# Nanobody variants against the bacterial toxin MazF

Target, MazF: MKRGEIRTLQADGYASKPRPLVIVQSDAVDRFDSVITCLLTSYDSSDIDTRVRLEPSPENGLNKVSYVMTDKIVTVDRKLLGYQVGVVDDAAMANIGRQLMRVLGLL

Starting nanobody (numbered sequentially, like the target): EVQLVESGGGVVQPGGSLRLSCAASGFTSRIEEVYWYRQAAGIERELIASIDAVGSTDYVDSVKGRFTISRDNSENTMYLQMNSLRAEDTGLYYCAAEDEDTIYSLSAEERLYWGQGTLVTVSS

Here is the predicted structure of the unmutated complex.
């Protein structure tokens, strides 16, 4: 699992639709059974400037416009992550990094 | 407080139709995914239909072509149109929802808001 991968999340309880997320944890930080992620939503978030819009592409594997929610940082156990949907391009990952710094008060 | 209230259940003959409604109130963030579950006596609650924020739907095979889930985001109301009802469709029908504030939870108990259910009885 590497930074920039889009994967599915399996949750406990009643069956529900698998949810996509983006791995945002640095590849240099790899000694834990967990990984730090941001959730994706298809709900229009163009008015929220800390959310990063992704257009569907063959590389990212998305089938609809999606937003990376840097306000929904989630640490998940690696075994709850499913298959790789795709990979976020470098320009979008750089923007995600900038918005994470804004959300965390590092800018 | 967050509430989901189902209505539209009742007694109907085989082959008949019912329209279930689920009115949402008290949500302070956008509703992401909406689900309909059903529970027959002595059976675990089962997911039967889902719809996301942009209208993408999914159904279990046993209801495909007979049931239609829909939502009106402006009124925070969700619907399940049930056609060609069968005796095995008898059960308690629940709507459930997750919103932007709960979507990150790994536990369905913490992620989903639930209605109280509305009873559907299909009998002659």
């Amino acid at each position: 699992m590497k930074r920039g991968e889009i994967r599915t999340l399996q949750a406990d309880g009643y069956a529900s639709k698998p949810r996509p997320l983006v791995i945002v944890q640095s590849d240099a930080v790899d000694r834990f059974d967990s990984v730090i992620t941001c959730l994706l939503t298809s709900y229009d978030s163009s008015d929220i400037d800390t959310r990063v819009r992704l257009e569907p592409s063959p590389e990212n594997g998305l089938n609809k416009v999606s937003y990376v929610m840097t306000d929904k940082i989630v640490t998940v156990d690696r075994k709850l992550l499913g298959y790789q949907v795709g990979v976020v391009d470098d320009a979008a990952m750089a923007n995600i990094g900038r918005q994470l710094m804004r959300v965390l008060g590092l800018l | 407080e967050v509430q989901l209230v189902e209505s539209g259940g009742g007694v109907v003959q085989p082959g008949g139709s019912l329209r279930l409604s689920c009115a949402a109130s008290g949500f302070t963030s956008r509703i992401e995914e909406v689900y309909w579950y059903r529970q027959a006596a002595g059976i675990e609650r089962e997911l039967i239909a889902s719809i996301d924020a942009v209208g993408s739907t999914d159904y279990v095979d046993s209801v495909k072509g007979r049931f239609t889930i829909s939502r009106d985001n402006s009124e925070n109301t969700m619907y399940l149109q049930m056609n060609s009802l069968r005796a095995e469709d008898t059960g308690l029908y629940y709507c459930a929802a997750e919103d932007e504030d709960t979507i990150y939870s790994l536990s369905a108990e913490e992620r989903l808001y639930w209605g109280q259910g509305t009873l559907v009885t299909v009998s002659s």

All structures here, and all verdicts on whether a mutation helps or harms binding, come from computation rather than measurement.

## Design 1: V54G

V54, in the nanobody's CDR2, rests against S42 in a target loop. With glycine in its place, the design outperforms the starting nanobody in silico and becomes the current lead.

The G54 backbone now hydrogen bonds to target S42, plausibly because losing the side chain lets the loops approach. Elsewhere, binder Y35 and S56 gain hydrogen bonds to target R19 and K64 respectively, and binder N73 meets target Y43, while contacts with target S16 and L9 drop away.

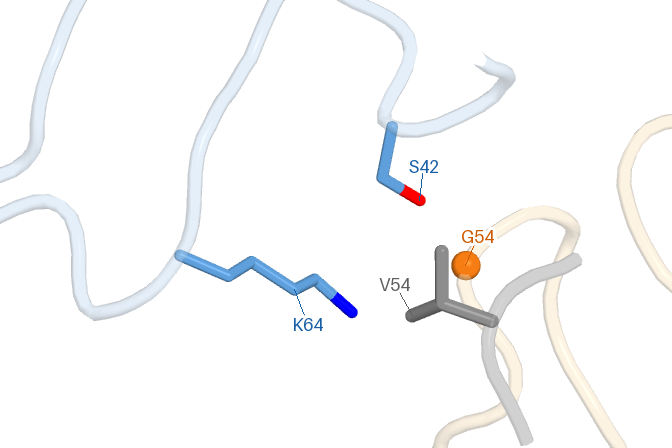
V54G beside target S42 and K64, with the old side chain in gray, the new one in orange and target residues in blue. The close-ups each come from a single predicted structure, whose polar contacts are dashed; the description keeps to bonds found in a majority of the models.

## Design 2: A53K+E98W+E100Y

Binder A53 in CDR2 touches target Y43, while E98 and E100 in CDR3 form salt bridges with target R19 and R51 respectively. By the model, this design is far less likely to bind than the current lead.

No reliable placement on the target emerges. Trading acids for neutral aromatic rings probably leaves the target's arginines short of charge partners, though the lysine could also contribute.

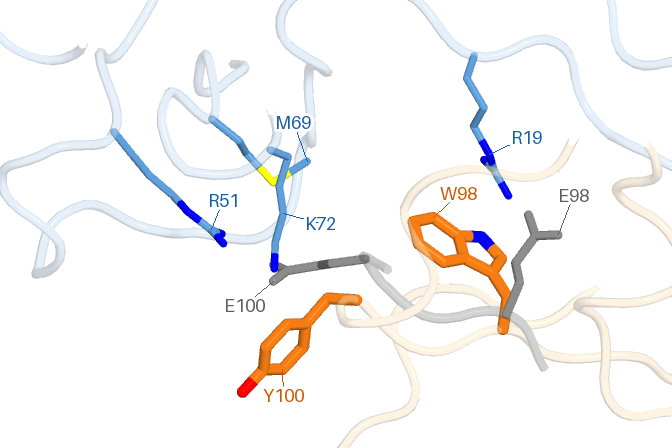
E100Y and E98W with target R19, R51, M69 and K72.

## Design 3: R30M+D52E+A53M

R30 in CDR1 lies against target Y43, hydrogen bonds to target S45 and the D44 backbone, and pairs with target D47. In CDR2, D52 pairs with target K64 and A53 touches target Y43. The combination underperforms heavily in silico.

The model cannot settle on a complex. Methionine has neither arginine's charge nor its side-chain hydrogen bond donors, which makes R30M a likely culprit, but the mutations are not separated here.

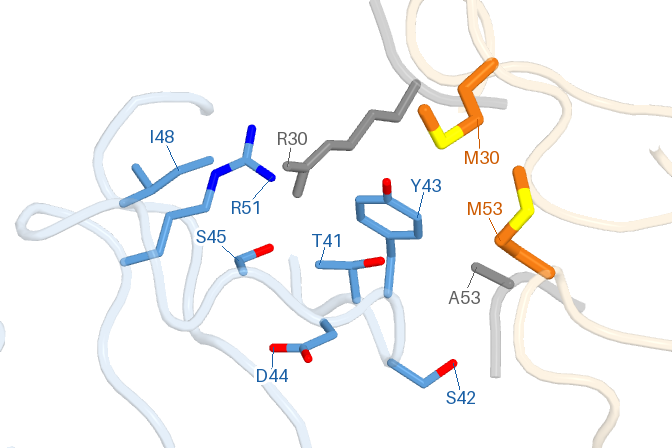
R30M and A53M with target residues including Y43, D44, S45 and R51.

## Design 4: A53Q+D58E+I103Q

In CDR2, A53 sits against target Y43 and D58 has no lasting contact. I103 in CDR3 leans on target R19. The model rates the result much less likely to bind, so design 1 remains the current lead.

Its position on MazF is too uncertain for reading contacts. Like designs 2 and 3, it enlarges binder residue 53, which hints at limited room there, although other mutations accompany that change each time.

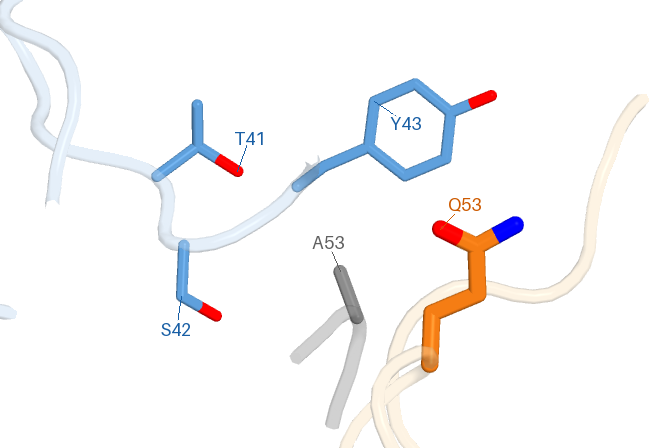
A53Q with target T41, S42 and Y43.

## Design 5: E32H

E32 in CDR1 hydrogen bonds to T41, on a target strand. The histidine variant underperforms the current lead in silico.

H32 lies against target Y43 instead. Binder I103 gains contact with target K72, but binder R30, G54 and N73 lose their respective links to target D47, S42 and Y43. The ring seems to be a poor substitute for glutamate's flexible hydrogen bond acceptor, and may unsettle the hold on this whole loop.

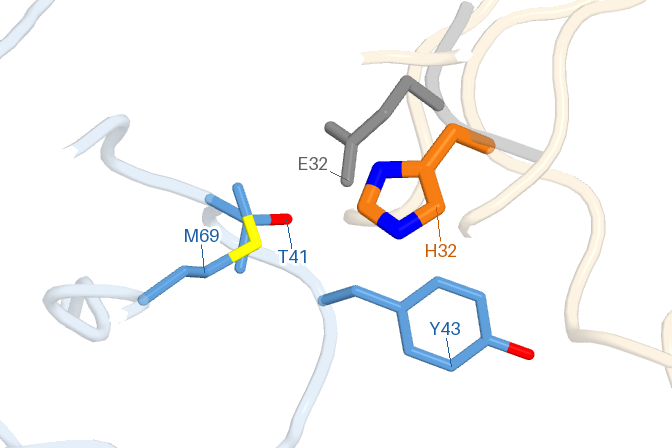
E32H with target T41, Y43 and M69.

## Design 6: Y35W+S50K+E100R

Y35 in CDR1 hydrogen bonds to target R19, S50 in CDR2 grazes target K17, and E100 in CDR3 pairs with target R51. Together, the mutations leave the nanobody far less likely to bind, by the model.

There is no dependable structure to inspect. Repulsion is a reasonable guess, since the new lysine and arginine replace residues that face positive target side chains. The bulk of tryptophan may add to the cost.

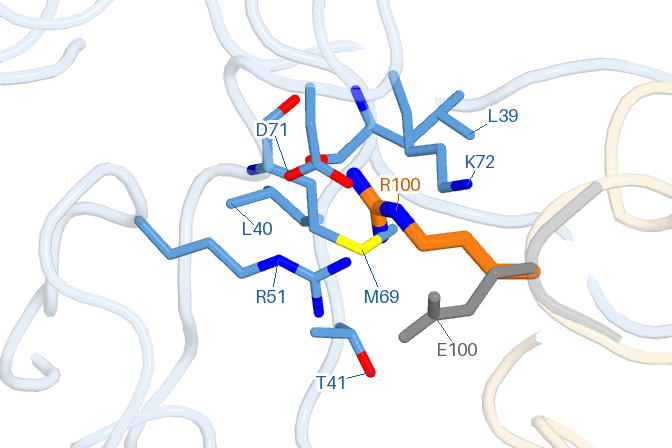
E100R, with the variant laid onto the earlier design's pose, among target residues including R51, M69, D71 and K72.

## Design 7: I103M

I103 in CDR3 rests on target R19. Methionine here outperforms isoleucine in silico, and the current lead now carries V54G+I103M.

M103 makes contact with L39, a hydrophobic residue on a target strand. Methionine is unbranched, longer and more flexible than isoleucine, so it may reach this nonpolar surface more easily.

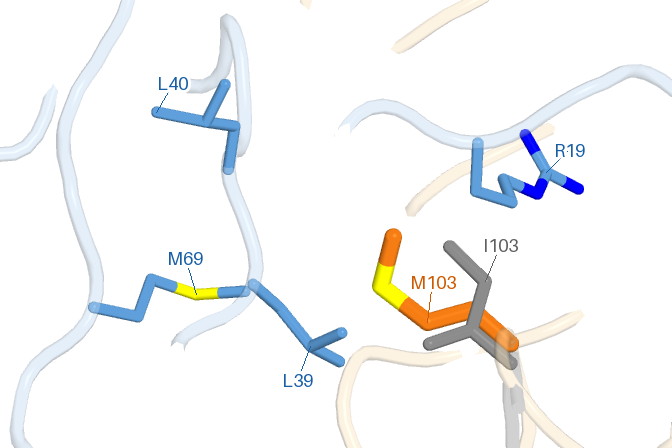
I103M with target R19, L39, L40 and M69.

## Design 8: E33D+A53G+A108E

E33 in CDR1 forms salt bridges with target K17 and R19, A53 in CDR2 touches target Y43, and A108 in CDR3 sits on target G13. The model finds this design more likely to bind than the current lead, and all three mutations are carried forward.

D33 keeps the same salt bridges with a shorter side chain, G53 only brushes target S42 and Y43, and E108 has no stable partner. The binder's M103 backbone gains a hydrogen bond to target R19, while binder E100 loses contact with target M69. A more compact binding face may fit better, but no single mutation can take the credit.

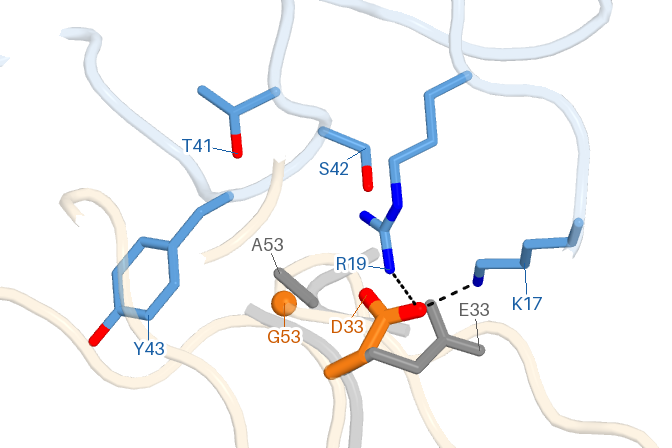
E33D and A53G with target K17, R19, T41, S42 and Y43.

## Design 9: R30D

R30 in CDR1 engages target Y43, D44, S45 and D47, but also lies near the like charge of target R51. Reversing its charge makes the design underperform by a wide margin in silico.

D30 keeps only the contact with target Y43. Aspartate is short and cannot pair with an acid, so the lost salt bridge and hydrogen bonds apparently outweigh any relief from repulsion.

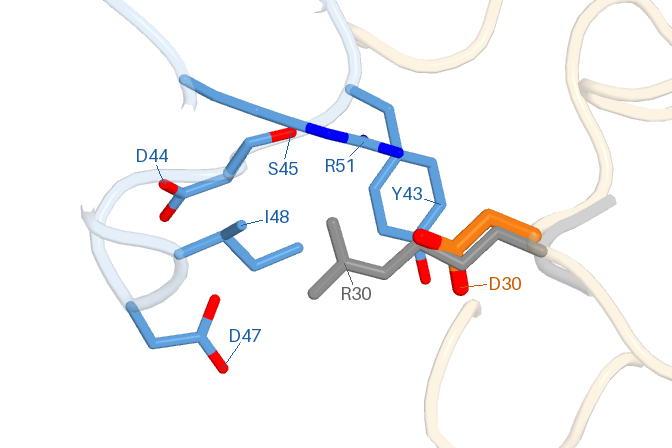
R30D with target Y43, D44, S45, D47, I48 and R51.

## Design 10: E100N

E100 in CDR3 forms a salt bridge with target R51 while sitting close to the negative target D71. With asparagine, binding is much less likely by the model.

The prediction gives no trustworthy arrangement of the two proteins. This single mutation suggests that glutamate's charge and reach toward target R51 matter more than the nearby acid does, in line with designs 2 and 6, which also remove it.

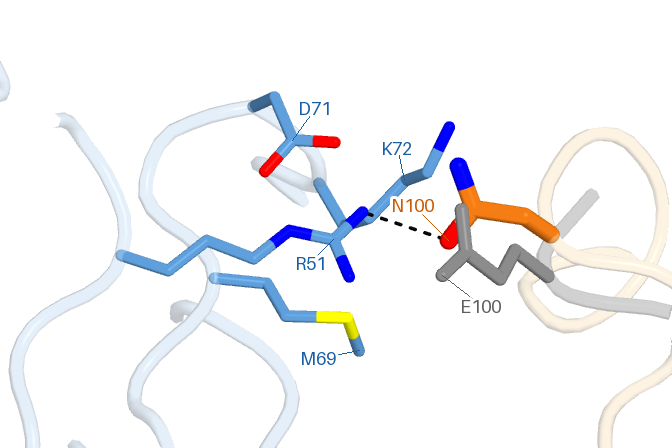
E100N with target R51, M69, D71 and K72.

## Design 11: R111L

R111 in CDR3 lies near another positive side chain, target R19. In silico, the leucine variant falls far behind the current lead.

L111 makes no persistent contact, and binder L106 comes away from target A11. These small changes do not explain so large a drop. Arginine might help hold CDR3 in shape, but that is conjecture.

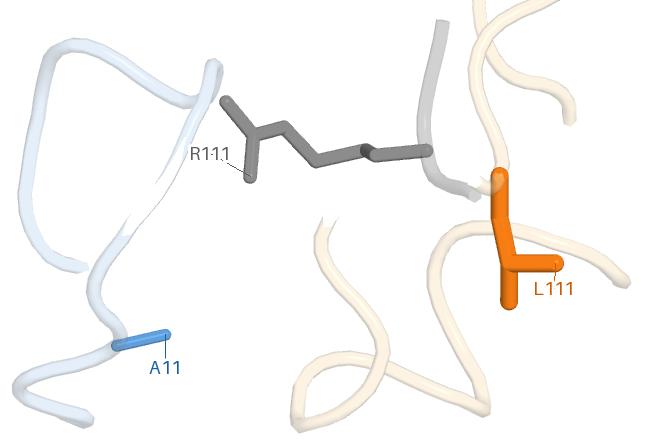
R111L with target A11.

## Design 12: G54V

G54 in CDR2 hydrogen bonds through its backbone to target S42, and this mutation restores the starting valine. The design is far less likely to bind than the current lead, by the model.

V54 only skims target S42 and Y43, and the hydrogen bond is gone. This agrees with design 1: a branched side chain probably blocks the close approach or the backbone shape that glycine allows.

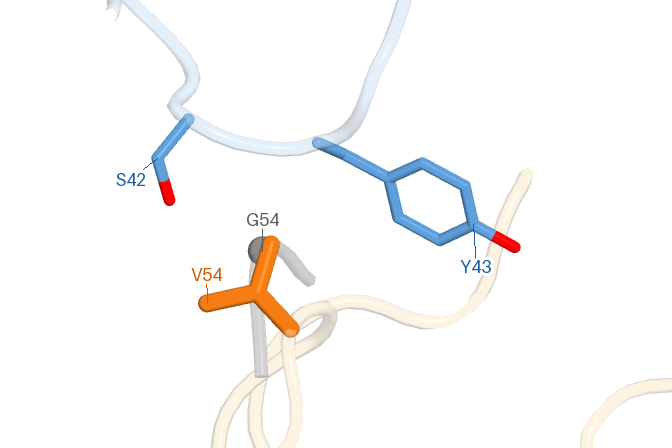
G54V with target S42 and Y43.

## Design 13: E32I

Isoleucine replaces E32, the CDR1 residue that hydrogen bonds to target T41. The design underperforms severely in silico.

The model finds no convincing way to seat it on MazF. A hydrocarbon side chain cannot accept a hydrogen bond from threonine, and together with E32H this points to a need for a well-placed acceptor.

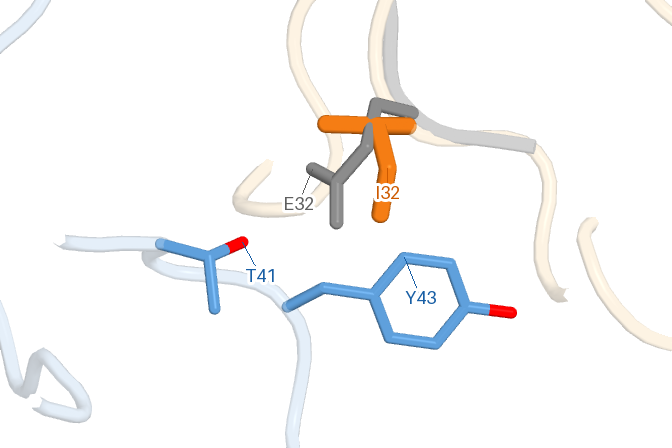
E32I with target T41 and Y43.

## Design 14: D52K+S56R+D101N

In CDR2, D52 forms a salt bridge with target K64 and S56 lightly touches the same lysine. D101 in CDR3 pairs with target K72. By the model, these changes make binding far less likely.

The nanobody adopts a different pose, in which K52 and R56 have no stable partners and N101 lies against target R19 and P20. Every mutation makes the binder more positive opposite a target lysine, which plausibly disfavors the earlier arrangement. Their individual shares are unknown.

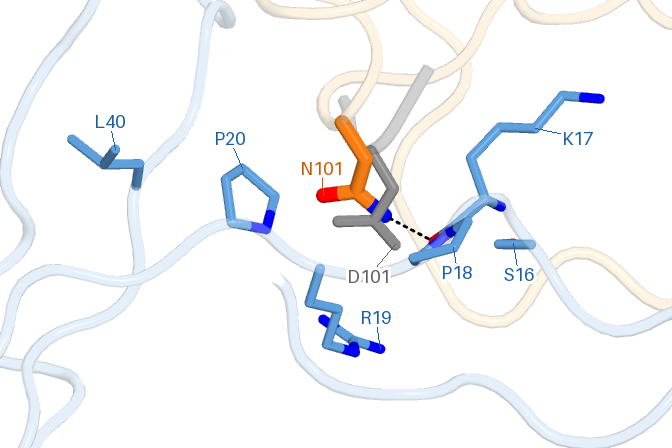
D101N, with the old binder laid onto the new pose, near target residues including K17, R19 and P20.

## Design 15: I31W

I31 in CDR1 makes only glancing contact with target Y43. Tryptophan underperforms it in silico, and design 8 stays the current lead.

W31 touches that tyrosine just as lightly, while neighboring binder R30 loses its hydrogen bond to target S45. The larger ring appears to add no useful packing and may disturb CDR1.

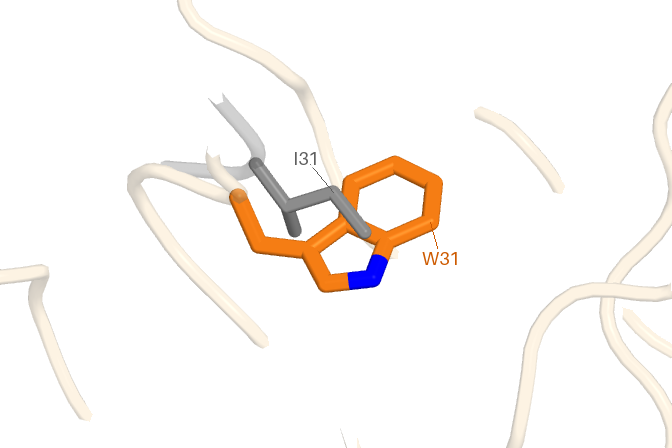
I31W, with no target residue near enough to be drawn.

## Design 16: E32I+D99S+S105A

E32 in CDR1 hydrogen bonds to target T41. In CDR3, D99 has no regular contact and S105 just reaches target A11. The model judges this combination much less likely to bind.

I32 rests on target Y43, and neither S99 nor A105 holds a contact. Binder D101, Y104 and L106 lose their respective contacts with target K72, L39 and A11. E32I alone causes a large drop in design 13, so it could account for this one, although the CDR3 mutations may also loosen their loop.

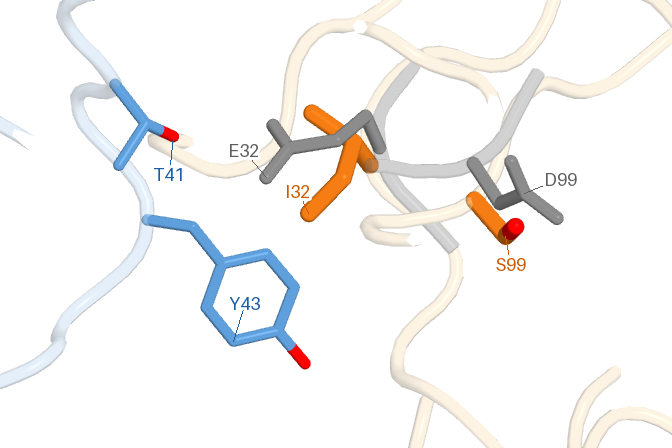
E32I and D99S with target T41 and Y43.

## Design 17: E32P+D33E+Y104A

In CDR1, E32 bonds to target T41 and D33 pairs with target K17 and R19. Y104 in CDR3 nestles among target L9, R19, L21 and L39 and hydrogen bonds to the target backbone at P20 and L40. The design greatly underperforms the current lead in silico.

P32 merely grazes target Y43, E33 keeps target K17 but not R19, and A104 scarcely reaches target L39 and V74. Binder D52 and E100 gain hydrogen bonds to target S42 and K72 respectively, but binder R30, N73 and D101 lose their links to target D47, Y43 and K72. Removing the tyrosine probably leaves a hydrophobic patch uncovered, though its effect cannot be separated from the CDR1 changes.

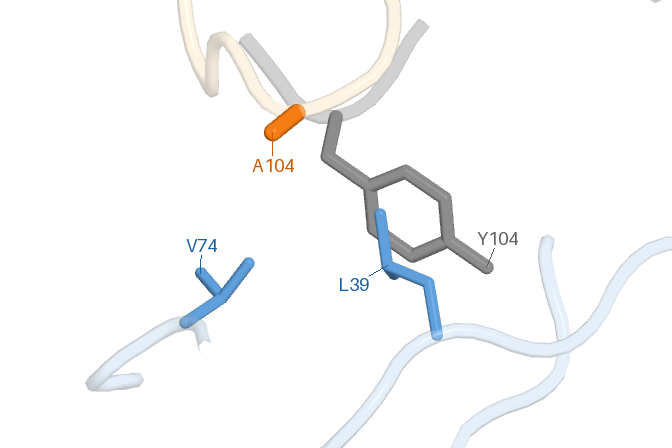
Y104A, with the old binder laid onto the new pose, beside target L39 and V74.

## The final design

Design 8 is the best overall, carrying E33D+A53G+V54G+I103M+A108E. By the model it is far more likely to bind than the starting nanobody, and its interface is predicted with moderate confidence.

Final sequence: EVQLVESGGGVVQPGGSLRLSCAASGFTSRIEDVYWYRQAAGIERELIASIDGGGSTDYVDSVKGRFTISRDNSENTMYLQMNSLRAEDTGLYYCAAEDEDTMYSLSEEERLYWGQGTLVTVSS

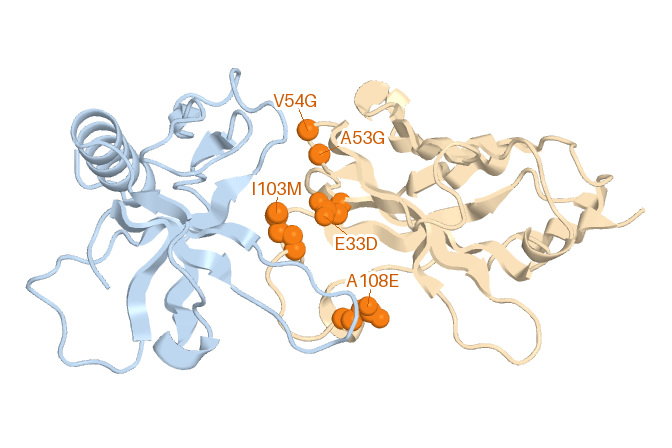
The whole final complex, with MazF in pale blue, the nanobody in pale orange and side chains that differ from the start as orange spheres.

## What MazF wants from a binder

The predictions favor acids opposite the target's basic residues: binder D33 at target K17 and R19, D52 at target K64, E98 at target R19, E100 at target R51 and D101 at target K72. Of these, only E100 is tested alone. The target's loop from Y43 to D47 instead suits a long, positive hydrogen bond donor, binder R30, while target T41 suits an acceptor, binder E32.

They also favor a compact CDR2, with glycine at 54 and possibly at 53. In CDR3, flexible M103 is preferred to isoleucine and lies against target R19 in the final model, while aromatic Y104 and nonpolar L106 cover the target's leucines. Binder R111 is worth keeping, although its contacts do not show why.

The predictions argue against new positive charges facing the target's lysines and arginines, against extra bulk at binder positions 31, 54 and probably 53, and against swapping polar contacts for hydrophobic ones. A nearby like charge is not reason enough to mutate a residue: the tested replacements of binder R30, E100 and R111 all sharply lower the predicted likelihood of binding.